Side-chain substitutions in a minibinder against SdhE

The target is the FAD assembly factor SdhE from Vibrio vulnificus: MYTTEEKARIRWACRRGMLELDVVVMPFFEECFDKLSEQEQRDFVSLLECDDPDLFTWVMGHGRSENLGHASMVDKIVAHNLSKVR

The starting design is a 73-residue minibinder: HNNETEEEAEERRRRIKEMMEFIFRRLLEKSAPEAAKRLYEIRLAFARSMGDEKLIAIVKNVYRAFQEALAAQ

This is the structural model for those sequences.
Amino acid sequence: MYTTEEKARIRWACRRGMLELDVVVMPFFEECFDKLSEQEQRDFVSLLECDDPDLFTWVMGHGRSENLGHASMVDKIVAHNLSKVR
Amino acid sequence: HNNETEEEAEERRRRIKEMMEFIFRRLLEKSAPEAAKRLYEIRLAFARSMGDEKLIAIVKNVYRAFQEALAAQ
């Protein structure tokens, strides 16, 4: 699993420079990342390596990644954020 | 030969609406109208490219609500 220092770097990577992505990605990291399996954590970290336009497209439902791990992770991120809508 | 049933389209529109409302609520908290305009323009373009008149209306209504809430701050 990831060390405190590694998680600090991952948390920094969640800051995308597109605020509309930051408000989706950062809460998921802070609230869910530690609860993910090791493989799911690797998929999340790998997803953060994708370009912001791709991430935004997938998060907003405009398209889906060919990488199944990324696509599944996007589903989890979206489901988490939508569970908070009231 | 639509790839999508009407029931699937309604679910898609509901999910898009909910995500837009969530993101706009966060952007309102941060007083970030530039990010909200970018989100609006992208979602409007997507809805138009699909020819989905119901989604176009949803996108416009959610953005209008954001603009009104921002002005009231």
């Amino acid at each position: 699993m990831y060390t405190t220092e590694e998680k600090a770097r991952i948390r920094w990577a969640c800051r995308r420079g597109m605020l509309e992505l930051d408000v989706v990605v950062m809460p998921f990291f802070e609230e869910c990342f530690d609860k993910l399996s090791e493989q799911e954590q690797r998929d999340f970290v790998s997803l953060l390596e994708c370009d912001d336009p791709d991430l935004f497209t997938w998060v907003m439902g405009h398209g889906r990644s060919e990488n199944l791990g990324h696509a599944s992770m996007v589903d989890k991120i979206v489901a988490h954020n939508l569970s908070k809508v009231r | 030969h639509n790839n999508e049933t009407e029931e699937e389209a309604e679910e898609r529109r509901r999910r898009i609406k909910e995500m837009m409302e969530f993101i706009f609520r966060r952007l309102l908290e941060k007083s970030a109208p530039e990010a909200a305009k970018r989100l609006y323009e992208i979602r409007l373009a997507f809805a138009r490219s699909m020819g989905d008149e119901k989604l176009i209306a949803i996108v416009k209504n959610v953005y209008r609500a954001f603009q009104e809430a921002l002005a009231a701050q």

The site on the target comprises L19, E20, V23, V24, P27, F56, W58, V59, M60, V78, N81 and L82 in helices, and G61, H62, K84, V85 and R86 in loops. Every structure and binding effect here is computed, not measured.

Each mutant is made from the reference, meaning the best design so far, and compared with it. Substitutions are always in the binder. The first reference is the starting design, which has no reliably modelled position on the target.

Would the binder bind better or worse after A32L? Worse, according to the prediction. The substitution enlarges a side chain in the loop between binder helices 1 and 2. Neither design can be placed on the target with confidence, so there are no contacts to explain the drop.

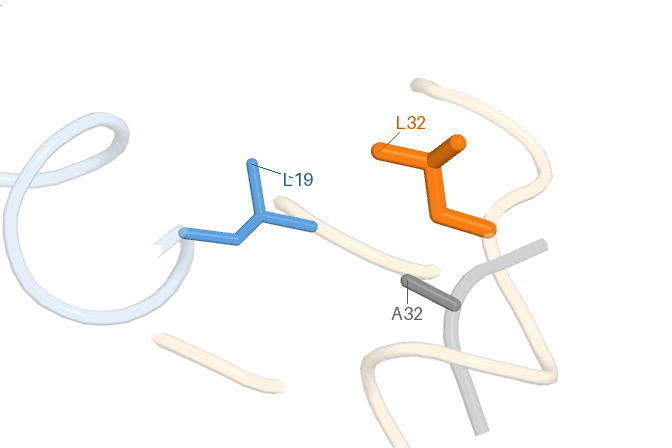
A32L is shown near target L19, with the old side chain gray, the new one orange and the target residue blue. The close-ups each come from a single predicted structure, whose polar contacts are dashed; the text goes by what most predictions agree on, which may be fewer bonds.

Would a mutant with R26P, L27M and K30E bind better or worse than the reference? It is predicted to bind worse. All three positions lie in helix 1, and the binding geometry remains uncertain. Proline may disrupt the helix, but its effect cannot be separated from the other two.

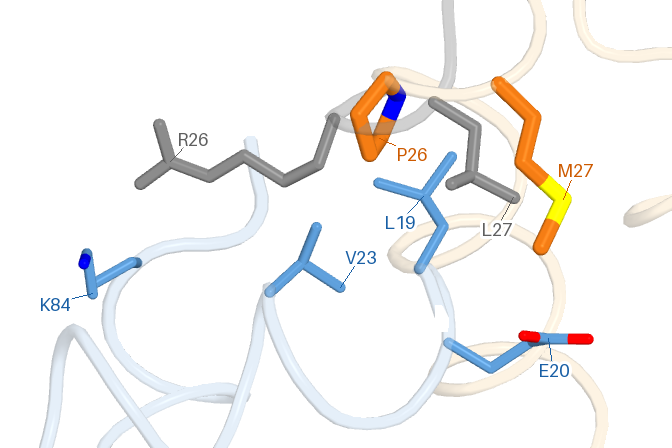
L27M and R26P are shown with target L19, E20, V23 and K84.

Would you expect R43N to loosen the binder's hold on the target? No, it greatly tightens the predicted hold. The binder now takes a well-defined position, with N43 in helix 2 hydrogen bonding to target H62. A short, neutral amide probably fits where a long, charged arginine does not. This mutant becomes the reference.

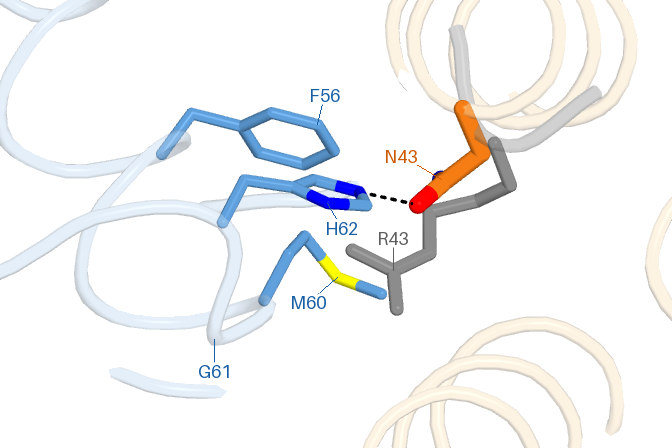
R43N is shown with target F56, M60, G61 and H62.

Does a mutant with L27R, A32V and F46Q show enhanced affinity over the reference? No, predicted affinity is sharply diminished. In the reference, binder L27 rests against target L19 and E20, binder A32 grazes target L19, and F46 in helix 2 lies against target T57 and H62. The mutant has no dependable placement. Making two hydrophobic contact residues polar may be the cause, though no single substitution can be blamed.

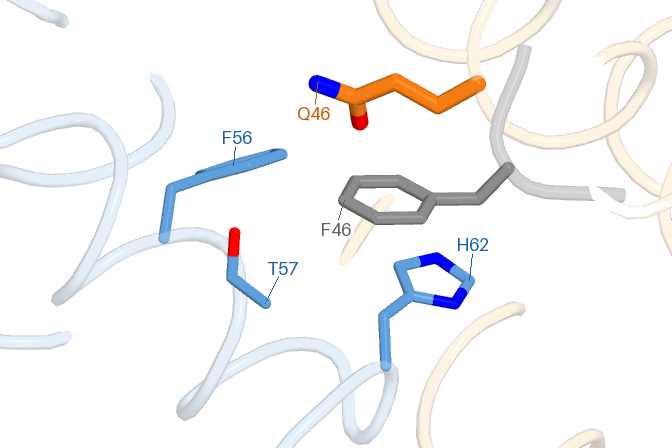
F46Q is laid onto the reference pose, with target F56, T57 and H62.

Gain, loss or no change from A32Y? A loss in predicted binding. Tyrosine packs against target L19, which alanine only brushes, but binder K30 loses its contact with that leucine, and binder L27 and R38 stop packing against target E20. A larger loop residue seems to displace its neighbours, a reading consistent with the A32L result.

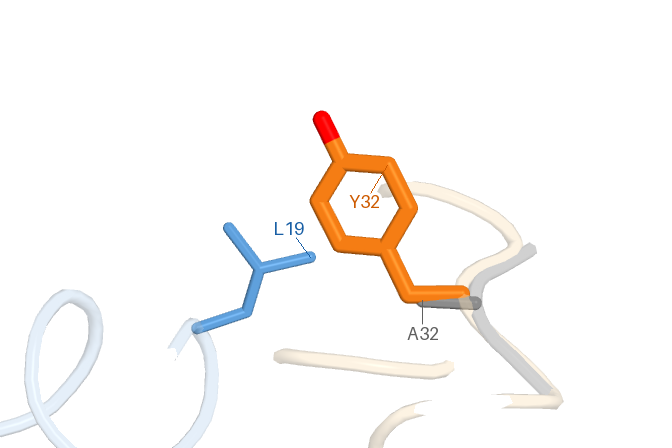
A32Y is shown beside target L19.

Would the binder bind better or worse after I23L? Neither; binding is expected to be similar. I23 in helix 1 touches target E20 and V24, and leucine keeps only the first. Binder F22 gains target L82, while packing is lost between binder L27 and R38 and target E20, and between binder L39 and target M60. A similar hydrophobic side chain appears tolerable, and the reference keeps I23.

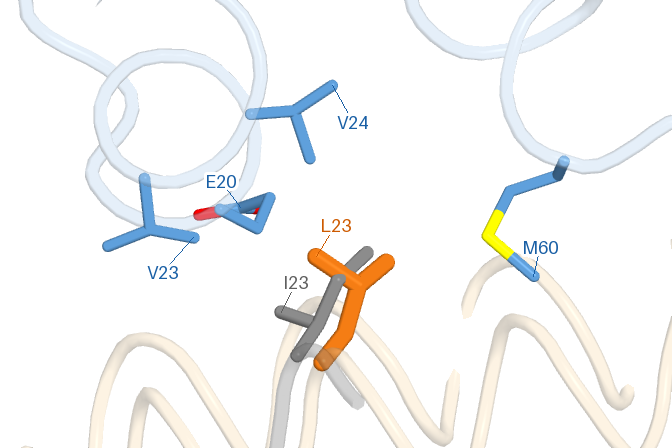
I23L is shown with target E20, V23, V24 and M60.

Would the I42G mutant bind better or worse than the reference? Far better, by the prediction. I42 in helix 2 presses on target F56, whereas glycine hardly reaches target F56 and H62. Elsewhere, binder R15 gains hydrogen bonds to the backbone of target W58 and V59, and binder I16 meets target M60, although binder M20 and F46 lose target M60 and T57, respectively. Glycine usually destabilizes a helix, but removing bulk here may let the binder settle more favorably. I42G joins R43N in the reference.

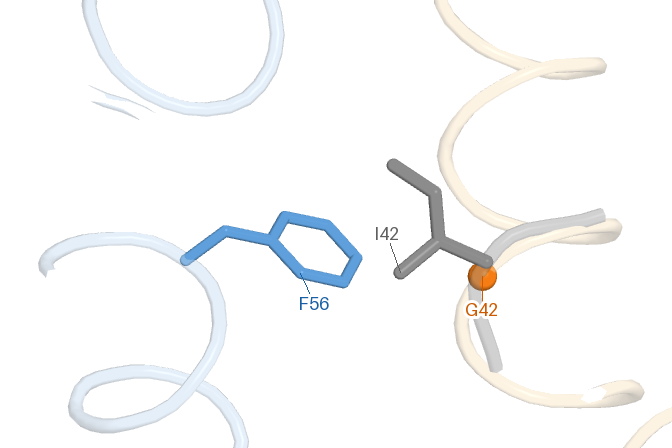
I42G is shown beside target F56.

Would you expect N43F to loosen the binder's hold? Yes, the modelled hold loosens greatly. Phenylalanine cannot replace the hydrogen bond from asparagine to target H62, and the binder's position becomes uncertain again. Together with the starting arginine, this suggests that position 43 has little room for a large side chain.

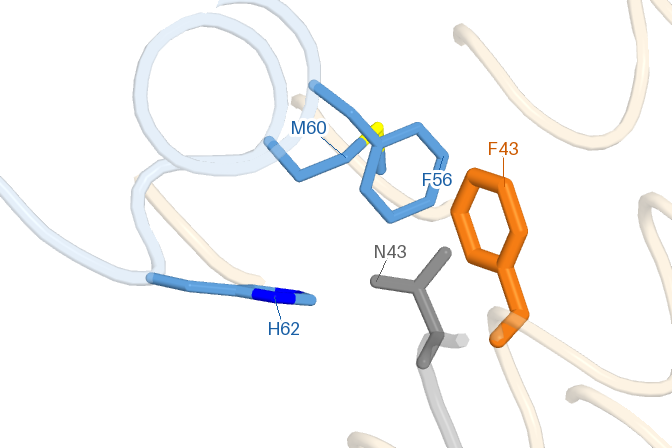
N43F is laid onto the reference pose, with target F56, M60 and H62.

Does the R15E mutant show enhanced affinity over the reference? No, computed affinity is comparable. R15 in helix 1 hydrogen bonds to the backbone of target W58 and V59 and lies against target G61 and V78, while glutamate makes no lasting contact. Binder I16 also loses target M60, but binder N43 gains packing on target H62. The arginine's contacts may matter less than they appear to, and the reference is unchanged.

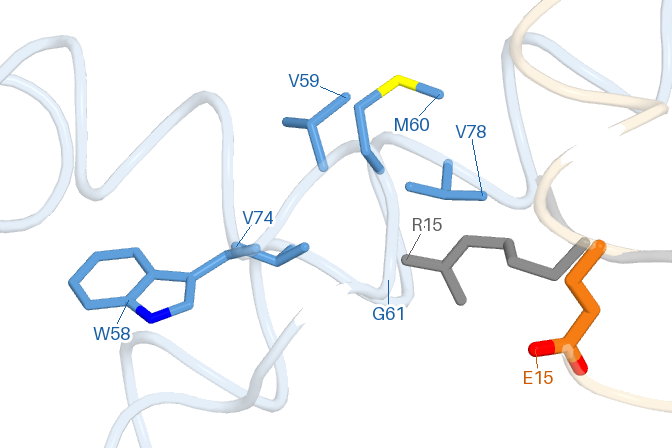
R15E is shown with target W58, V59, G61 and V78.

Gain, loss or no change from R15G? Essentially no change in predicted binding. Glycine likewise gives up the arginine's contacts, and binder N43 again gains packing on target H62. Two very different replacements thus suggest that the arginine is dispensable, though it stays in the reference.

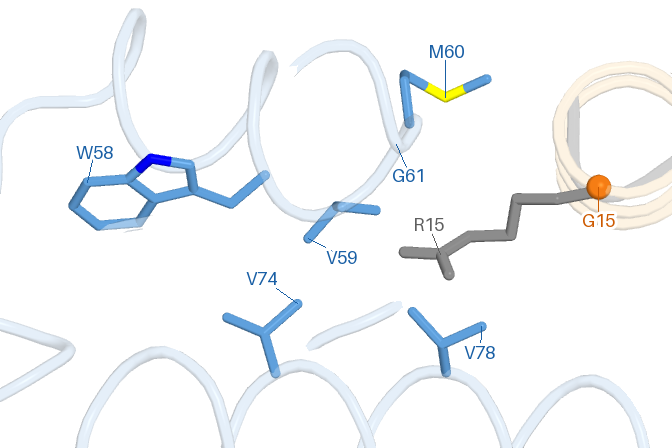
R15G is shown with target W58, V59, G61 and V78.

Would the binder bind better or worse after F46A? Neither; the prediction is about the same. Alanine touches target H62 just as phenylalanine does, so the ring seems unnecessary. Binder R15 loses its hydrogen bonds to the target backbone and its contact with target V78, perhaps offset by binder I16, M20 and F22 reaching target G61, M60 and L82, respectively. The reference retains F46.

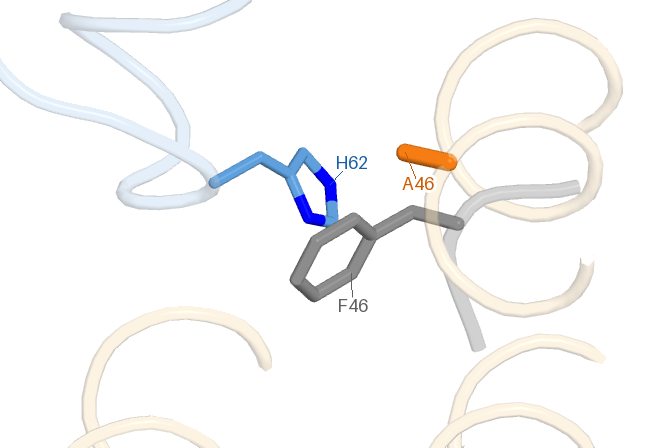
F46A is shown beside target H62.

Would the N43D mutant bind better or worse than the reference? It is predicted to bind worse. Aspartate is close to asparagine in size and keeps the hydrogen bond to target H62, and the only contact lost is between binder I16 and target M60. The contacts explain little, but a charged group may be more costly to withdraw from water than a neutral amide.

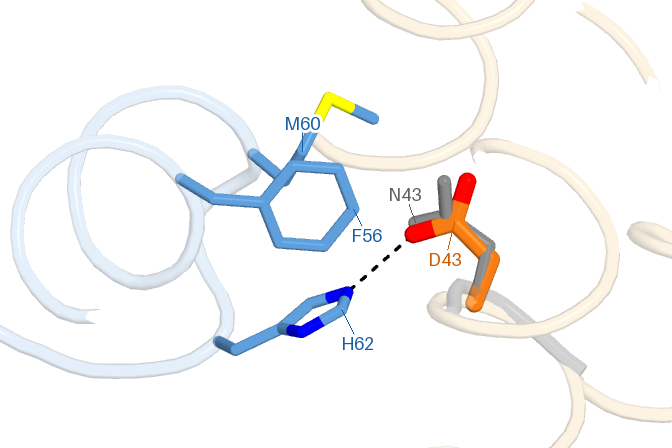
N43D is shown with target F56, M60 and H62.

Would you expect M19Y, I23H and R25I together to loosen the binder's hold? Yes, the predicted hold is far looser. In helix 1 of the reference, M19 nestles among target V24, M60, V78 and L82, binder I23 meets target E20, V23 and V24, and binder R25 skims target V85. The mutant cannot be placed reliably. Rigid, more polar rings may suit this largely hydrophobic surface poorly, but none of these substitutions is tested alone.

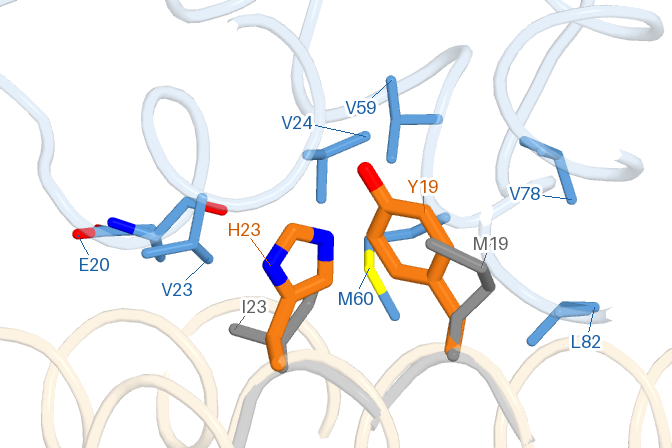
M19Y and I23H are laid onto the reference pose, with target E20, V23, V24, M60, V78 and L82.

Does a mutant with R15Y, F22L and R38N show enhanced affinity over the reference? Yes, predicted affinity is enhanced. Binder Y15 keeps the arginine's hydrogen bond to the backbone of target V59, loses the one to target W58, and adds target M60 to its packing on G61 and V78. Binder L22 in helix 1 retains target N81 but not V85. In helix 2, R38N gives up packing and a salt bridge with target E20, leaving only faint contact with target E20 and F56.

Elsewhere, binder E18 loses target L82, while binder R26 gains hydrogen bonds to target N81 and the backbone of target V23 and R86. These bonds may contribute to the gain, but credit cannot go to any one substitution. All three enter the reference.

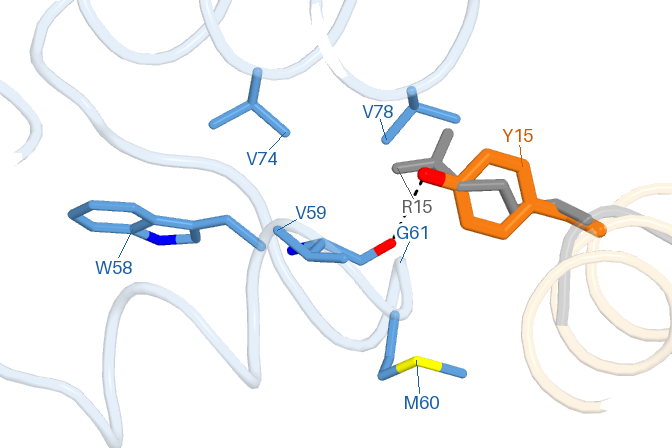
R15Y is shown with target W58, V59, M60, G61 and V78.

Gain, loss or no change from I23R? A large loss in predicted binding. Isoleucine sits against target E20 and V24, and with arginine the binder has no clear placement. Although target E20 offers an opposite charge, this spot probably needs a compact hydrophobic residue, which also fits the tolerance of leucine and the poor showing of the mutant containing I23H.

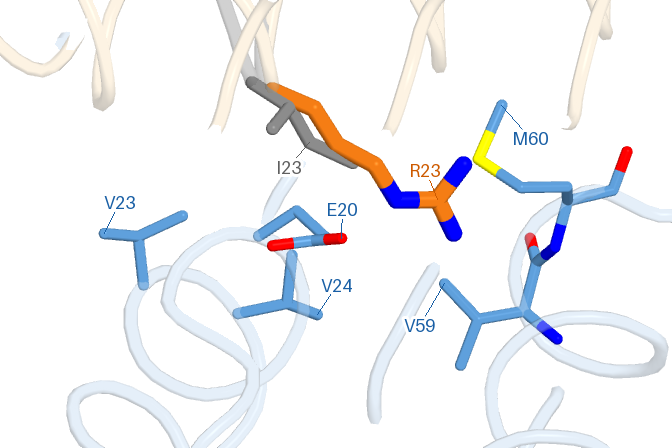
I23R is laid onto the reference pose, with target E20, V23, V24, V59 and M60.

Would the binder bind better or worse after L22T? Neither; modelled binding is similar. Leucine leans on target N81, while the smaller threonine only brushes target N81 and L82, and binder M19 gains contact with target V24. Close packing at position 22 seems optional, and the reference keeps L22.

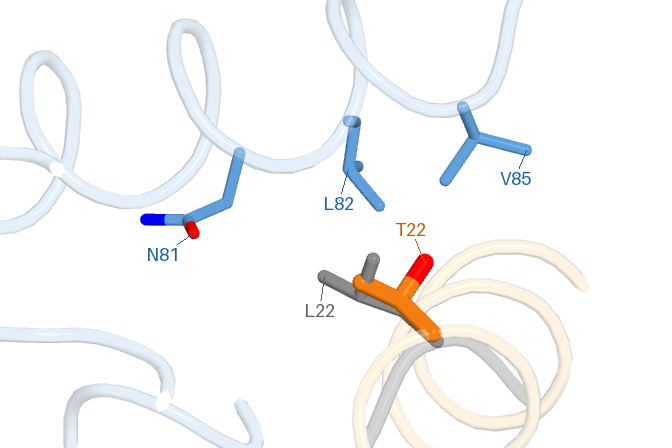
L22T is shown with target N81, L82 and V85.

The best design overall carries R15Y, F22L, R38N, I42G and R43N, has a confidently modelled interface, and is predicted to bind far better than the start: HNNETEEEAEERRRYIKEMMELIFRRLLEKSAPEAAKNLYEGNLAFARSMGDEKLIAIVKNVYRAFQEALAAQ

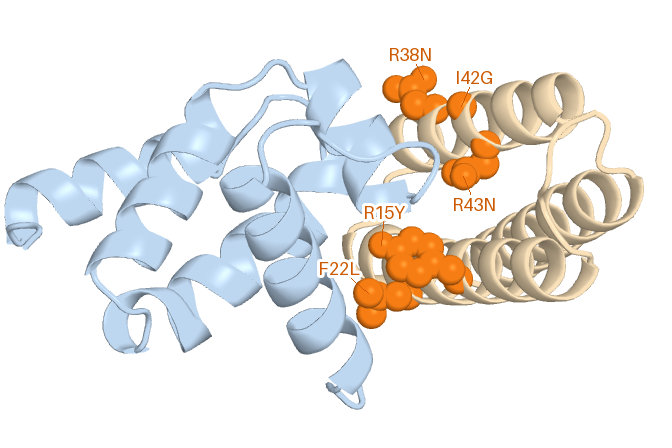
The whole final complex is shown with the target pale blue, the binder pale orange and the side chains that differ from the start as orange spheres.

Against this target, the predictions most clearly favor small residues at binder positions 42 and 43 in helix 2. Glycine at 42 does far better than isoleucine beside target F56. At 43, a neutral asparagine that hydrogen bonds to target H62 outperforms aspartate, and outperforms arginine and phenylalanine by much more. Binder L39, which is never varied, covers target F56 and M60.

In helix 1, the favored design sets binder M19 against target M60, V78 and L82, binder I23 against target E20 and V24, and binder L27 against target L19 and E20. The case for an aliphatic side chain is direct at 23, but rests on combined substitutions at 19 and 27. Binder Y15 and R26 add hydrogen bonds to the target backbone, and binder K30 and A35 flank target L19. Binder positions 15, 22 and 46 tolerate smaller residues in the designs where these are tried.

The predictions argue against bulk at binder positions 32, 42 and 43, charge at 43, arginine at 23 and, less certainly, proline within helix 1 or polar replacements along its hydrophobic face.